# Fitting a nanobody to a sigma-70 domain

A surface that mixes oily side chains with charged ones poses a double problem: a binder has to cover the first without stranding the second away from water or a partner. The target here, an RNA polymerase sigma-70 domain-containing protein from Pseudomonadota, offers such a mixture, with tryptophan, leucine and methionine alongside arginine and lysine.

Target sequence: MREDSTRRLQLALEGLDERSRDILQRRWLADSKETLHDLADVYGVSAERIRQLEKNAMKKLRQKMGEPMVA

Starting nanobody: EVQLLESGGGLVQPGGSLRLSCAASGFTFSDYNMSWVRQAPGKGPEWVSGIHYFFRLTYYADSVKGRFTISRDNSKNTLYLQMNSLRAEDTAVYYCARIDADGDMGYVDYRGQGTLVTVSS

Predicted structure:
Amino acid sequence: MREDSTRRLQLALEGLDERSRDILQRRWLADSKETLHDLADVYGVSAERIRQLEKNAMKKLRQKMGEPMVA
Amino acid sequence: EVQLLESGGGLVQPGGSLRLSCAASGFTFSDYNMSWVRQAPGKGPEWVSGIHYFFRLTYYADSVKGRFTISRDNSKNTLYLQMNSLRAEDTAVYYCARIDADGDMGYVDYRGQGTLVTVSS
């Protein structure tokens, strides 16, 4: 993981709406990652709805970055 | 059509090392989180390790942290597990597992036939 990739990720995350960014941060990027069920409880929606929101957030992030982290 | 073919298992002495490989086909490997799951004789399945398809962050069960390293090579459609400092307790069939899109790392939708790892004196 290079500093350039980390900065690209930070910029792309800042370009997402708050909900999308929060979902990706809590699900994968935080030290204590949360499950779909955990976020469903936080947002008051179904686990399936969180799954769809994460899918959309990942799509937006991929579009902003173009490449995954470590290539 | 999804295929996951594990290899690299065998008999090894305690303290030894093995590197498992998993050849993937029938799907776009680079779009999926992948995990290793193991099953010791007479026991239920145990999640071992996972790697995120985009962030490439790696995750480990406490029982293997510091000894095992998961990695992937998307150009070869291959998942790896480097196992060091092996113990008798690591004896199990090891399965390569594809994780359902956007699912938790334990949410396996396909797994391979497995490769047997035996750690014995």
């Amino acid at each position: 993981m290079r500093e350039d990739s980390t900065r690209r990720l930070q910029l792309a995350l800042e370009g997402l709406d708050e909900r999308s960014r929060d979902i990706l941060q809590r699900r994968w990027l935080a030290d204590s990652k949360e499950t779909l069920h955990d976020l469903a409880d936080v947002y008051g929606v179904s686990a399936e709805r969180i799954r769809q929101l994460e899918k959309n957030a990942m799509k937006k992030l991929r579009q902003k970055m173009g490449e995954p982290m470590v290539a | 059509e999804v295929q996951l073919l594990e290899s690299g298992g065998g008999l090894v002495q305690p303290g030894g090392s093995l590197r498992l490989s998993c050849a993937a086909s029938g799907f776009t490997f680079s779009d999926y989180n992948m995990s290793w799951v193991r099953q010791a004789p007479g026991k239920g399945p145990e999640w071992v390790s996972g790697i995120h398809y985009f962030f490439r962050l790696t995750y480990y069960a406490d029982s293997v942290k510091g000894r095992f390293t998961i990695s992937r090579d998307n150009s070869k459609n291959t998942l790896y597990l480097q196992m060091n400092s092996l113990r008798a307790e690591d004896t199990a069939v090891y399965y390569c597992a594809r994780i359902d899109a956007d699912g938790d790392m334990g949410y396996v939708d396909y797994r391979g036939q497995g490769t047997l790892v035996t750690v014995s004196s």

All structures and outcomes below are a model's predictions, plausible but untested by experiment. Residues are numbered sequentially along each chain, not by an antibody scheme. Each candidate edits the template, meaning the best nanobody so far, and is compared with it.

## Where CDR2 and CDR3 meet the target's helices

The first candidate changes leucine 57 to threonine in the binder's CDR2 loop, and predicted binding is stronger. Leu57 rests against target Leu29, whereas Thr57 forms a hydrogen bond with the backbone of target Trp28. A small polar side chain may suit this spot because a backbone partner lies within reach. Thr57 is carried forward.

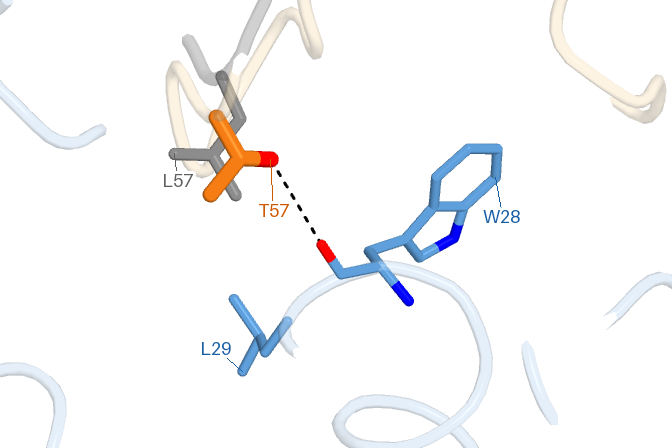
Leucine 57 to threonine, with the old side chain in gray, the new one in orange, and target Trp28 and Leu29 in blue. Only one of the repeated predictions is pictured each time, with dashes for its possible hydrogen bonds; only those that persist from model to model count as bonds in the text.

Changing glycine 103 to arginine in CDR3 strengthens predicted binding. Gly103 only grazes target Arg27 and Trp28, while Arg103 lies against target Arg51. Both arginines are positive, and binder Phe54 loses its contacts with target Glu67, Pro68 and Met69, but the added packing may outweigh these costs. Arg103 joins the template.

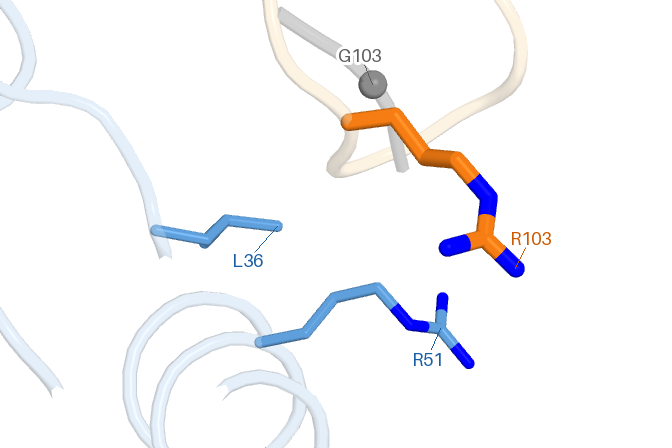
Glycine 103 to arginine, beside target Leu36 and Arg51.

The next candidate pairs tyrosine 59 to leucine with arginine 103 to asparagine. Predicted binding is much weaker. In the template, Tyr59 touches target Trp28 and Lys33 and hydrogen-bonds to the Trp28 backbone, which a leucine side chain cannot do. Asparagine also has less reach toward target Arg51. The candidate cannot be placed reliably on the target, and neither edit can be blamed alone.

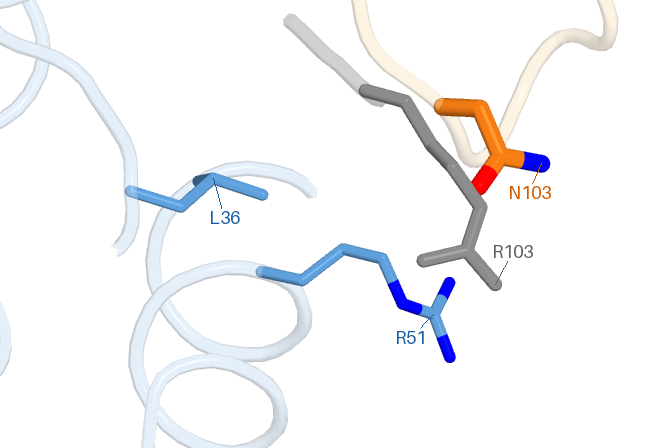
Arginine 103 to asparagine, with target Leu36 and Arg51.

## The target's C-terminal tail

With arginine 56 to leucine in CDR2 and isoleucine 99 to aspartate in CDR3, predicted binding is stronger. Arg56 has no consistent partner in this template, but Leu56 settles against target Met69, Val70 and Ala71, a nonpolar stretch that matches its chemistry. Position 99 makes no lasting target contact before or after.

Meanwhile, binder Asp102 gains salt bridges to target Arg51 and Lys55 and no longer sits near the target's negative Glu54. Leu56 offers the more visible explanation, but Asp99 could act by reshaping CDR3, so the credit cannot be assigned. Both edits are kept.

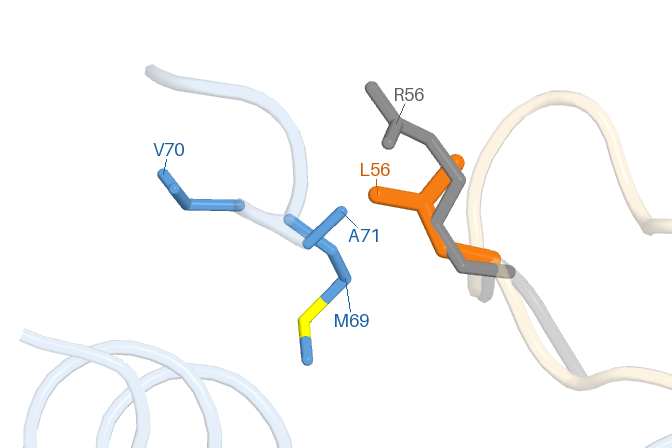
Arginine 56 to leucine, beside target Met69, Val70 and Ala71.

## Around target Trp28 and Arg27

Changing methionine 105 to valine weakens predicted binding. Met105, in CDR3, reaches both Trp28 and Lys33 on the target, while the shorter, branched valine touches only Trp28. The backbone of binder Arg103 also loses a hydrogen bond to target Arg27. Methionine's length and flexibility probably help it span the two residues, and it stays.

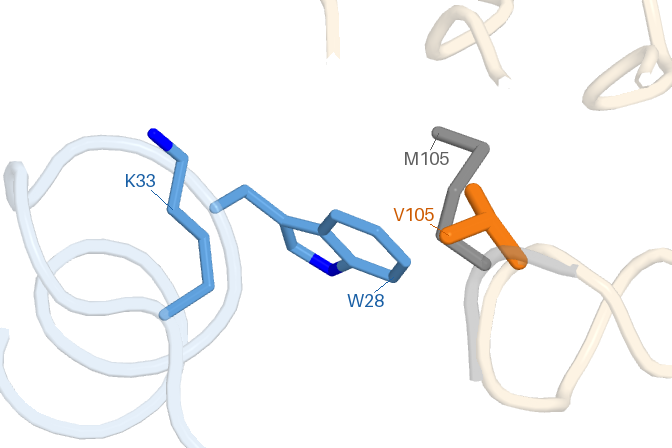
Methionine 105 to valine, with target Trp28 and Lys33.

The edit of histidine 52 to asparagine in CDR2 leaves predicted binding about the same. Either polar side chain sits against target Trp28. Binder Asp104 gains packing with target Leu36, while binder Arg103 loses its contacts with target Arg27 and Arg51, which suggests that those contacts can be given up or compensated for. The template keeps His52.

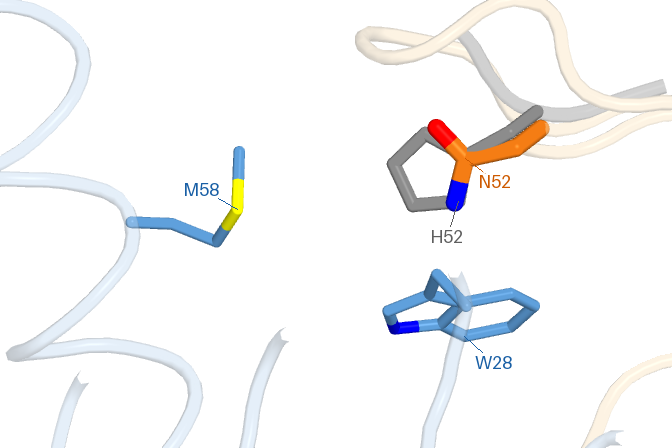
Histidine 52 to asparagine, near target Trp28 and Met58.

Combining arginine 103 to tyrosine with methionine 105 to proline makes predicted binding much weaker. Tyr103 still lies against target Arg51 and removes the like-charge pairing, but the backbone hydrogen bond to target Arg27 is gone. Pro105 keeps target Trp28 and loses Lys33. Proline's rigid ring may also constrain CDR3, although the two effects cannot be separated. Neither edit is kept.

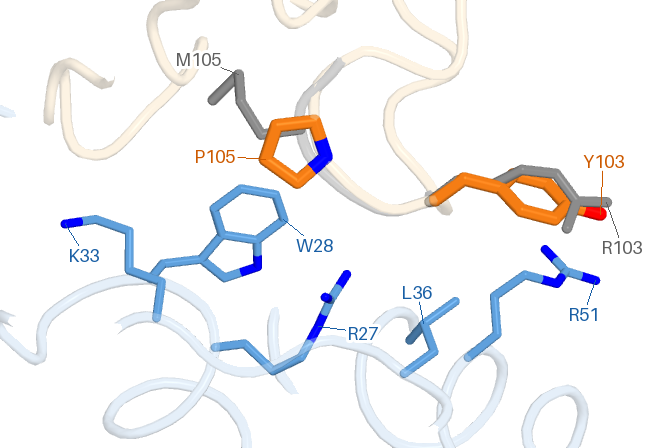
Arginine 103 to tyrosine and methionine 105 to proline, among target Arg27, Trp28, Lys33 and Arg51.

When the edit is aspartate 104 to serine, predicted binding is much weaker. Asp104 forms a salt bridge with target Arg27, touches target Thr35 and hydrogen-bonds to the backbone of target Leu36. Serine manages only a hydrogen bond to Arg27, and the neighbouring binder Arg103 loses contacts too. A carboxylate can serve a positive side chain and a backbone NH at once, which a neutral hydroxyl apparently cannot replace. Asp104 stays.

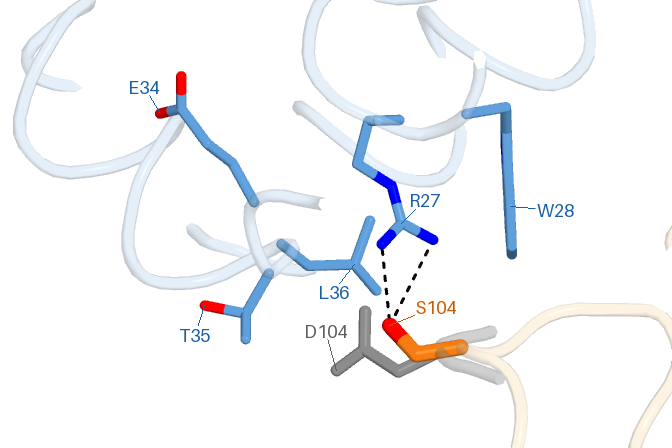
Aspartate 104 to serine, with target Arg27, Thr35 and Leu36.

Another candidate changes histidine 52 to valine and has weaker predicted binding. Valine still touches target Trp28, but the surroundings rearrange: binder Thr57 gains packing on that ring, while binder Tyr59 loses it and picks up a hydrogen bond to the backbone of target Ala30. These mixed changes do not clearly explain the result. Since asparagine is tolerated, polarity or shape may matter here. The template is unchanged.

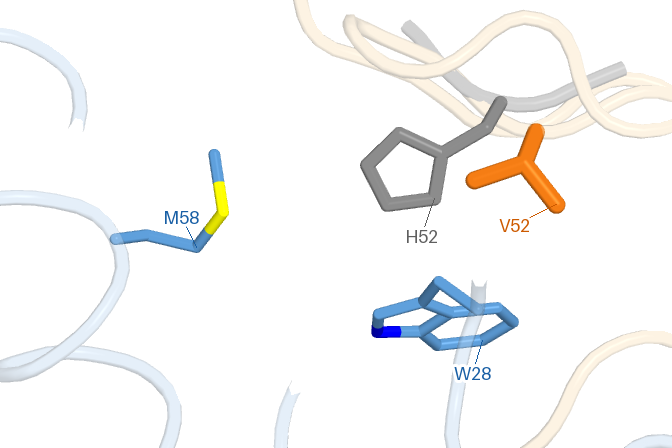
Histidine 52 to valine, near target Trp28 and Met58.

## The nonpolar face and its charged flank

Leucine 56 to valine, together with aspartate 102 to glycine, gives much weaker predicted binding. Of the three residues that Leu56 touches in the target's tail, Val56 reaches only Ala71. Gly102 has no carboxylate, so the salt bridges to target Arg51 and Lys55 disappear. Packing and charge pairing decline together, and either loss could matter more. Both edits are dropped.

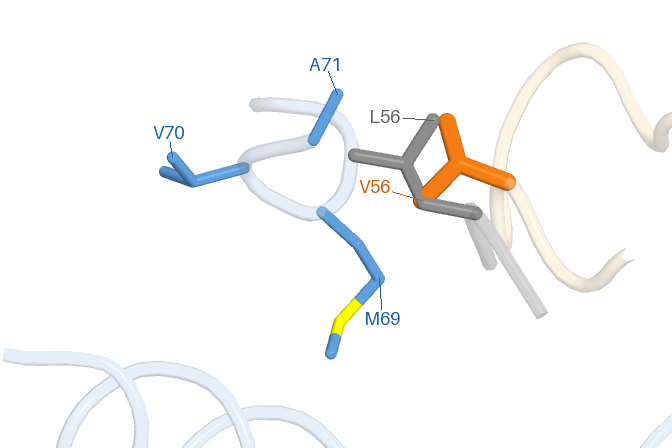
Leucine 56 to valine, beside target Met69, Val70 and Ala71.

Changing phenylalanine 55 to methionine in CDR2 weakens predicted binding sharply. The ring sits among target Leu9, Leu24, Trp28, Leu29, Met58 and Leu61, and methionine retains only Leu24, Trp28 and Leu29. Binder Phe54 and Leu56 also lose contacts with the target's tail. Being nonpolar seems insufficient here: a broad, rigid ring probably fills the space between helices better than a slender chain. Phe55 remains.

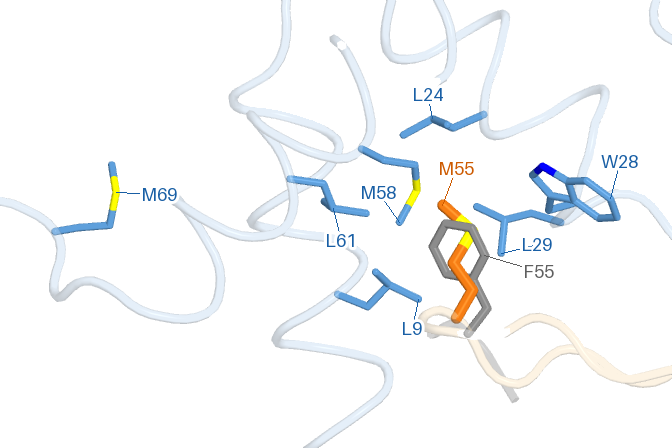
Phenylalanine 55 to methionine, among target Leu9, Leu24, Trp28, Leu29, Met58 and Leu61.

For phenylalanine 54 to valine plus aspartate 104 to serine, predicted binding is much weaker. No dependable arrangement of the complex emerges, so only the old contacts can guide interpretation. Phe54 covers target Met58, Leu61, Arg62, Met65 and Pro68, a span valine is unlikely to match. However, Ser104 is already very costly alone, so this candidate says little about valine itself. It is set aside.

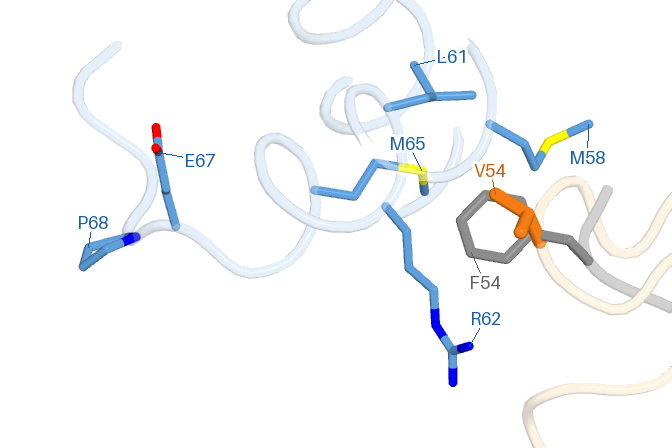
Phenylalanine 54 to valine, with target Met58, Leu61, Arg62 and Met65.

At the same positions, phenylalanine 54 to arginine and aspartate 104 to tyrosine make predicted binding far weaker. The binder's placement is uncertain. Arg54 would bring a positive charge to a largely oily patch beside target Arg62, and Tyr104 would replace the charged partner of target Arg27 with a bulky neutral ring. Either could be responsible, and neither is adopted.

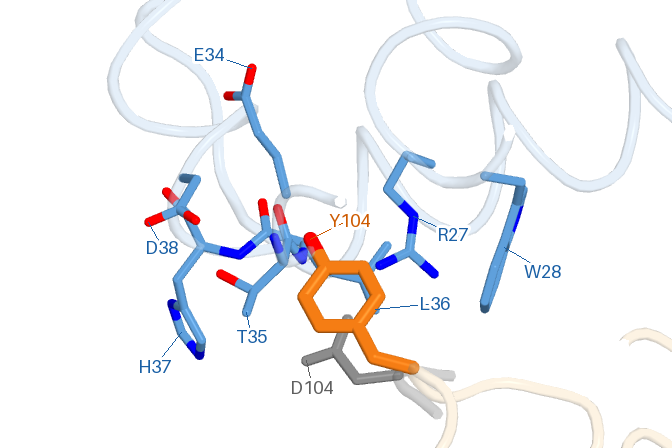
Aspartate 104 to tyrosine, laid onto the template's pose near target Arg27, Thr35 and Leu36.

The single edit of phenylalanine 54 to asparagine yields much weaker predicted binding. The new contacts cannot be read reliably, but this time position 54 is isolated. A small polar amide presumably covers the target's Met58, Leu61 and Met65 poorly, and would shed water with little in return. The template retains Phe54.

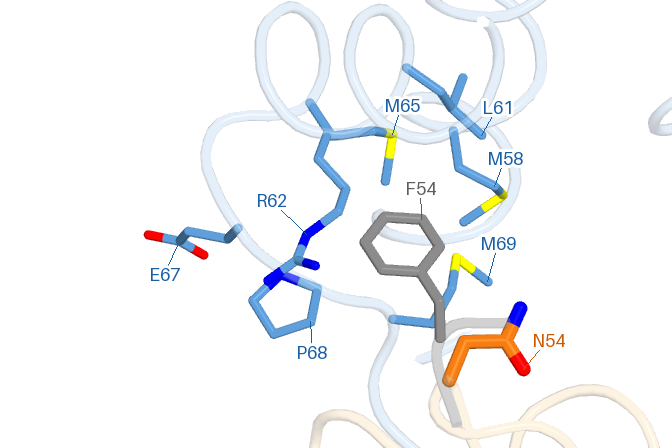
Phenylalanine 54 to asparagine, laid onto the template's pose beside target Met58, Leu61, Arg62 and Met65.

## The rim of target Trp28 and the tail

After a change of histidine 52 to phenylalanine, predicted binding is much weaker. His52 lies against target Trp28, whereas the Phe52 candidate has no trustworthy position on the target. Another ring beside a tryptophan can look attractive, but this one is larger than histidine's and lacks its hydrogen-bonding groups. Alongside asparagine and valine, the result suggests a preference for a modest, polar side chain. His52 stays.

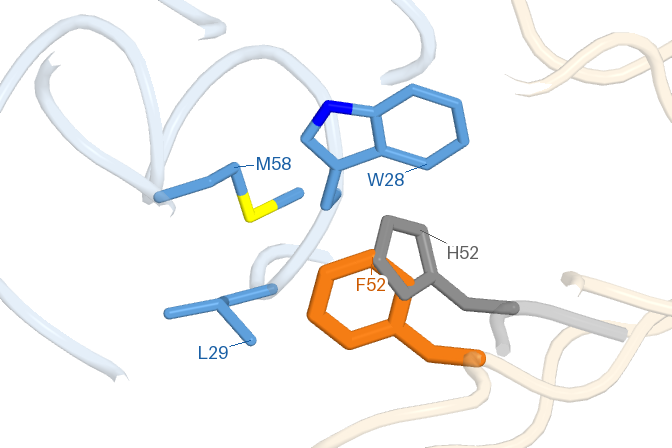
Histidine 52 to phenylalanine, with target Trp28, Leu29 and Met58.

Pairing histidine 52 to asparagine with methionine 105 to proline greatly weakens predicted binding. Asn52 still touches target Trp28, but Pro105 has no consistent partner and the binder shifts. Binder Asp102 leaves target Arg51 for Arg27, Thr35 and Leu36, the site that binder Asp104 occupies in the template. Because Asn52 alone changes little, proline is the likelier cause, though the edits may interact. Neither is carried forward.

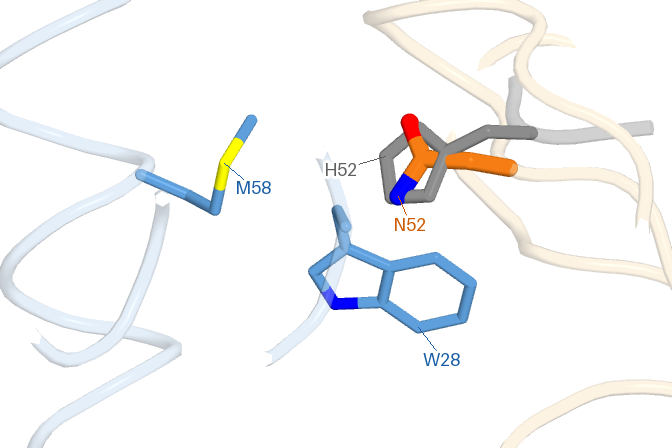
Histidine 52 to asparagine, shown with target Trp28 and Met58.

A candidate with leucine 56 to glutamate and tyrosine 59 to isoleucine has weaker predicted binding. Glu56 makes no lasting contact, plausibly because the nonpolar side chains of the target's tail offer little to a carboxylate. Ile59 only brushes target Trp28 and Lys33 and lacks tyrosine's hydrogen bond to the backbone. Each edit removes contacts, so their shares are unknown, and the template stands.

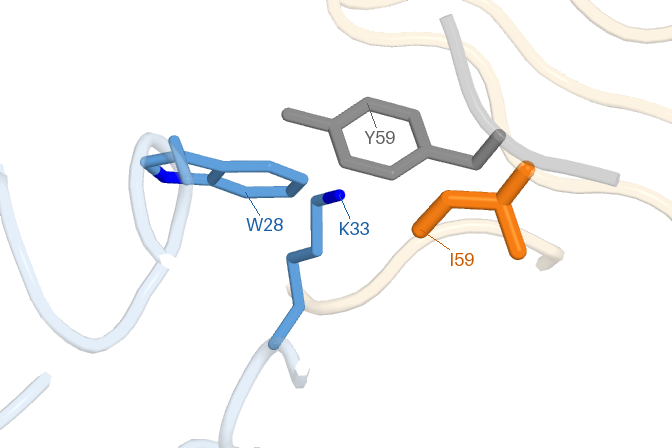
Tyrosine 59 to isoleucine, beside target Trp28 and Lys33.

## The interface as a whole

The best design carries four edits: arginine 56 to leucine, leucine 57 to threonine, isoleucine 99 to aspartate and glycine 103 to arginine. Its predicted binding is much stronger than that of the starting nanobody, and its interface is modelled with moderate confidence.

Final sequence: EVQLLESGGGLVQPGGSLRLSCAASGFTFSDYNMSWVRQAPGKGPEWVSGIHYFFLTTYYADSVKGRFTISRDNSKNTLYLQMNSLRAEDTAVYYCARDDADRDMGYVDYRGQGTLVTVSS

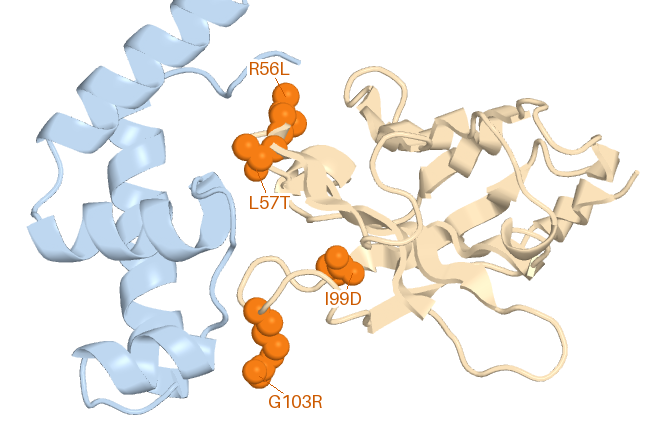
The whole final complex, with the target in pale blue, the binder in pale orange and the side chains that differ from the start as orange spheres.

The predictions favor a binder whose CDR2 supplies the nonpolar core. Phe54 and Phe55 spread their rings across the target's helices, and Leu56 reaches its tail. Around target Trp28, they favor a modest polar residue at binder position 52, either histidine or asparagine, together with the hydrogen-bonding ring of Tyr59 and the long, flexible Met105.

In CDR3, they favor acids facing the target's bases: Asp104 against target Arg27 and, on less direct evidence, Asp102 against target Arg51 and Lys55. Arginine is preferred to glycine at position 103 despite the nearby positive charge. Thr57 and Asp99 belong to the favored design, though neither holds a steady target contact in the final model.

The changes to avoid, by these predictions, are giving up the ring at 54 or 55, removing the charge at 104, placing valine or phenylalanine at 52, and shortening or stiffening 105. Shorter or charged residues at 56 and aliphatic ones at 59 also look unfavorable, although that evidence comes only from paired edits.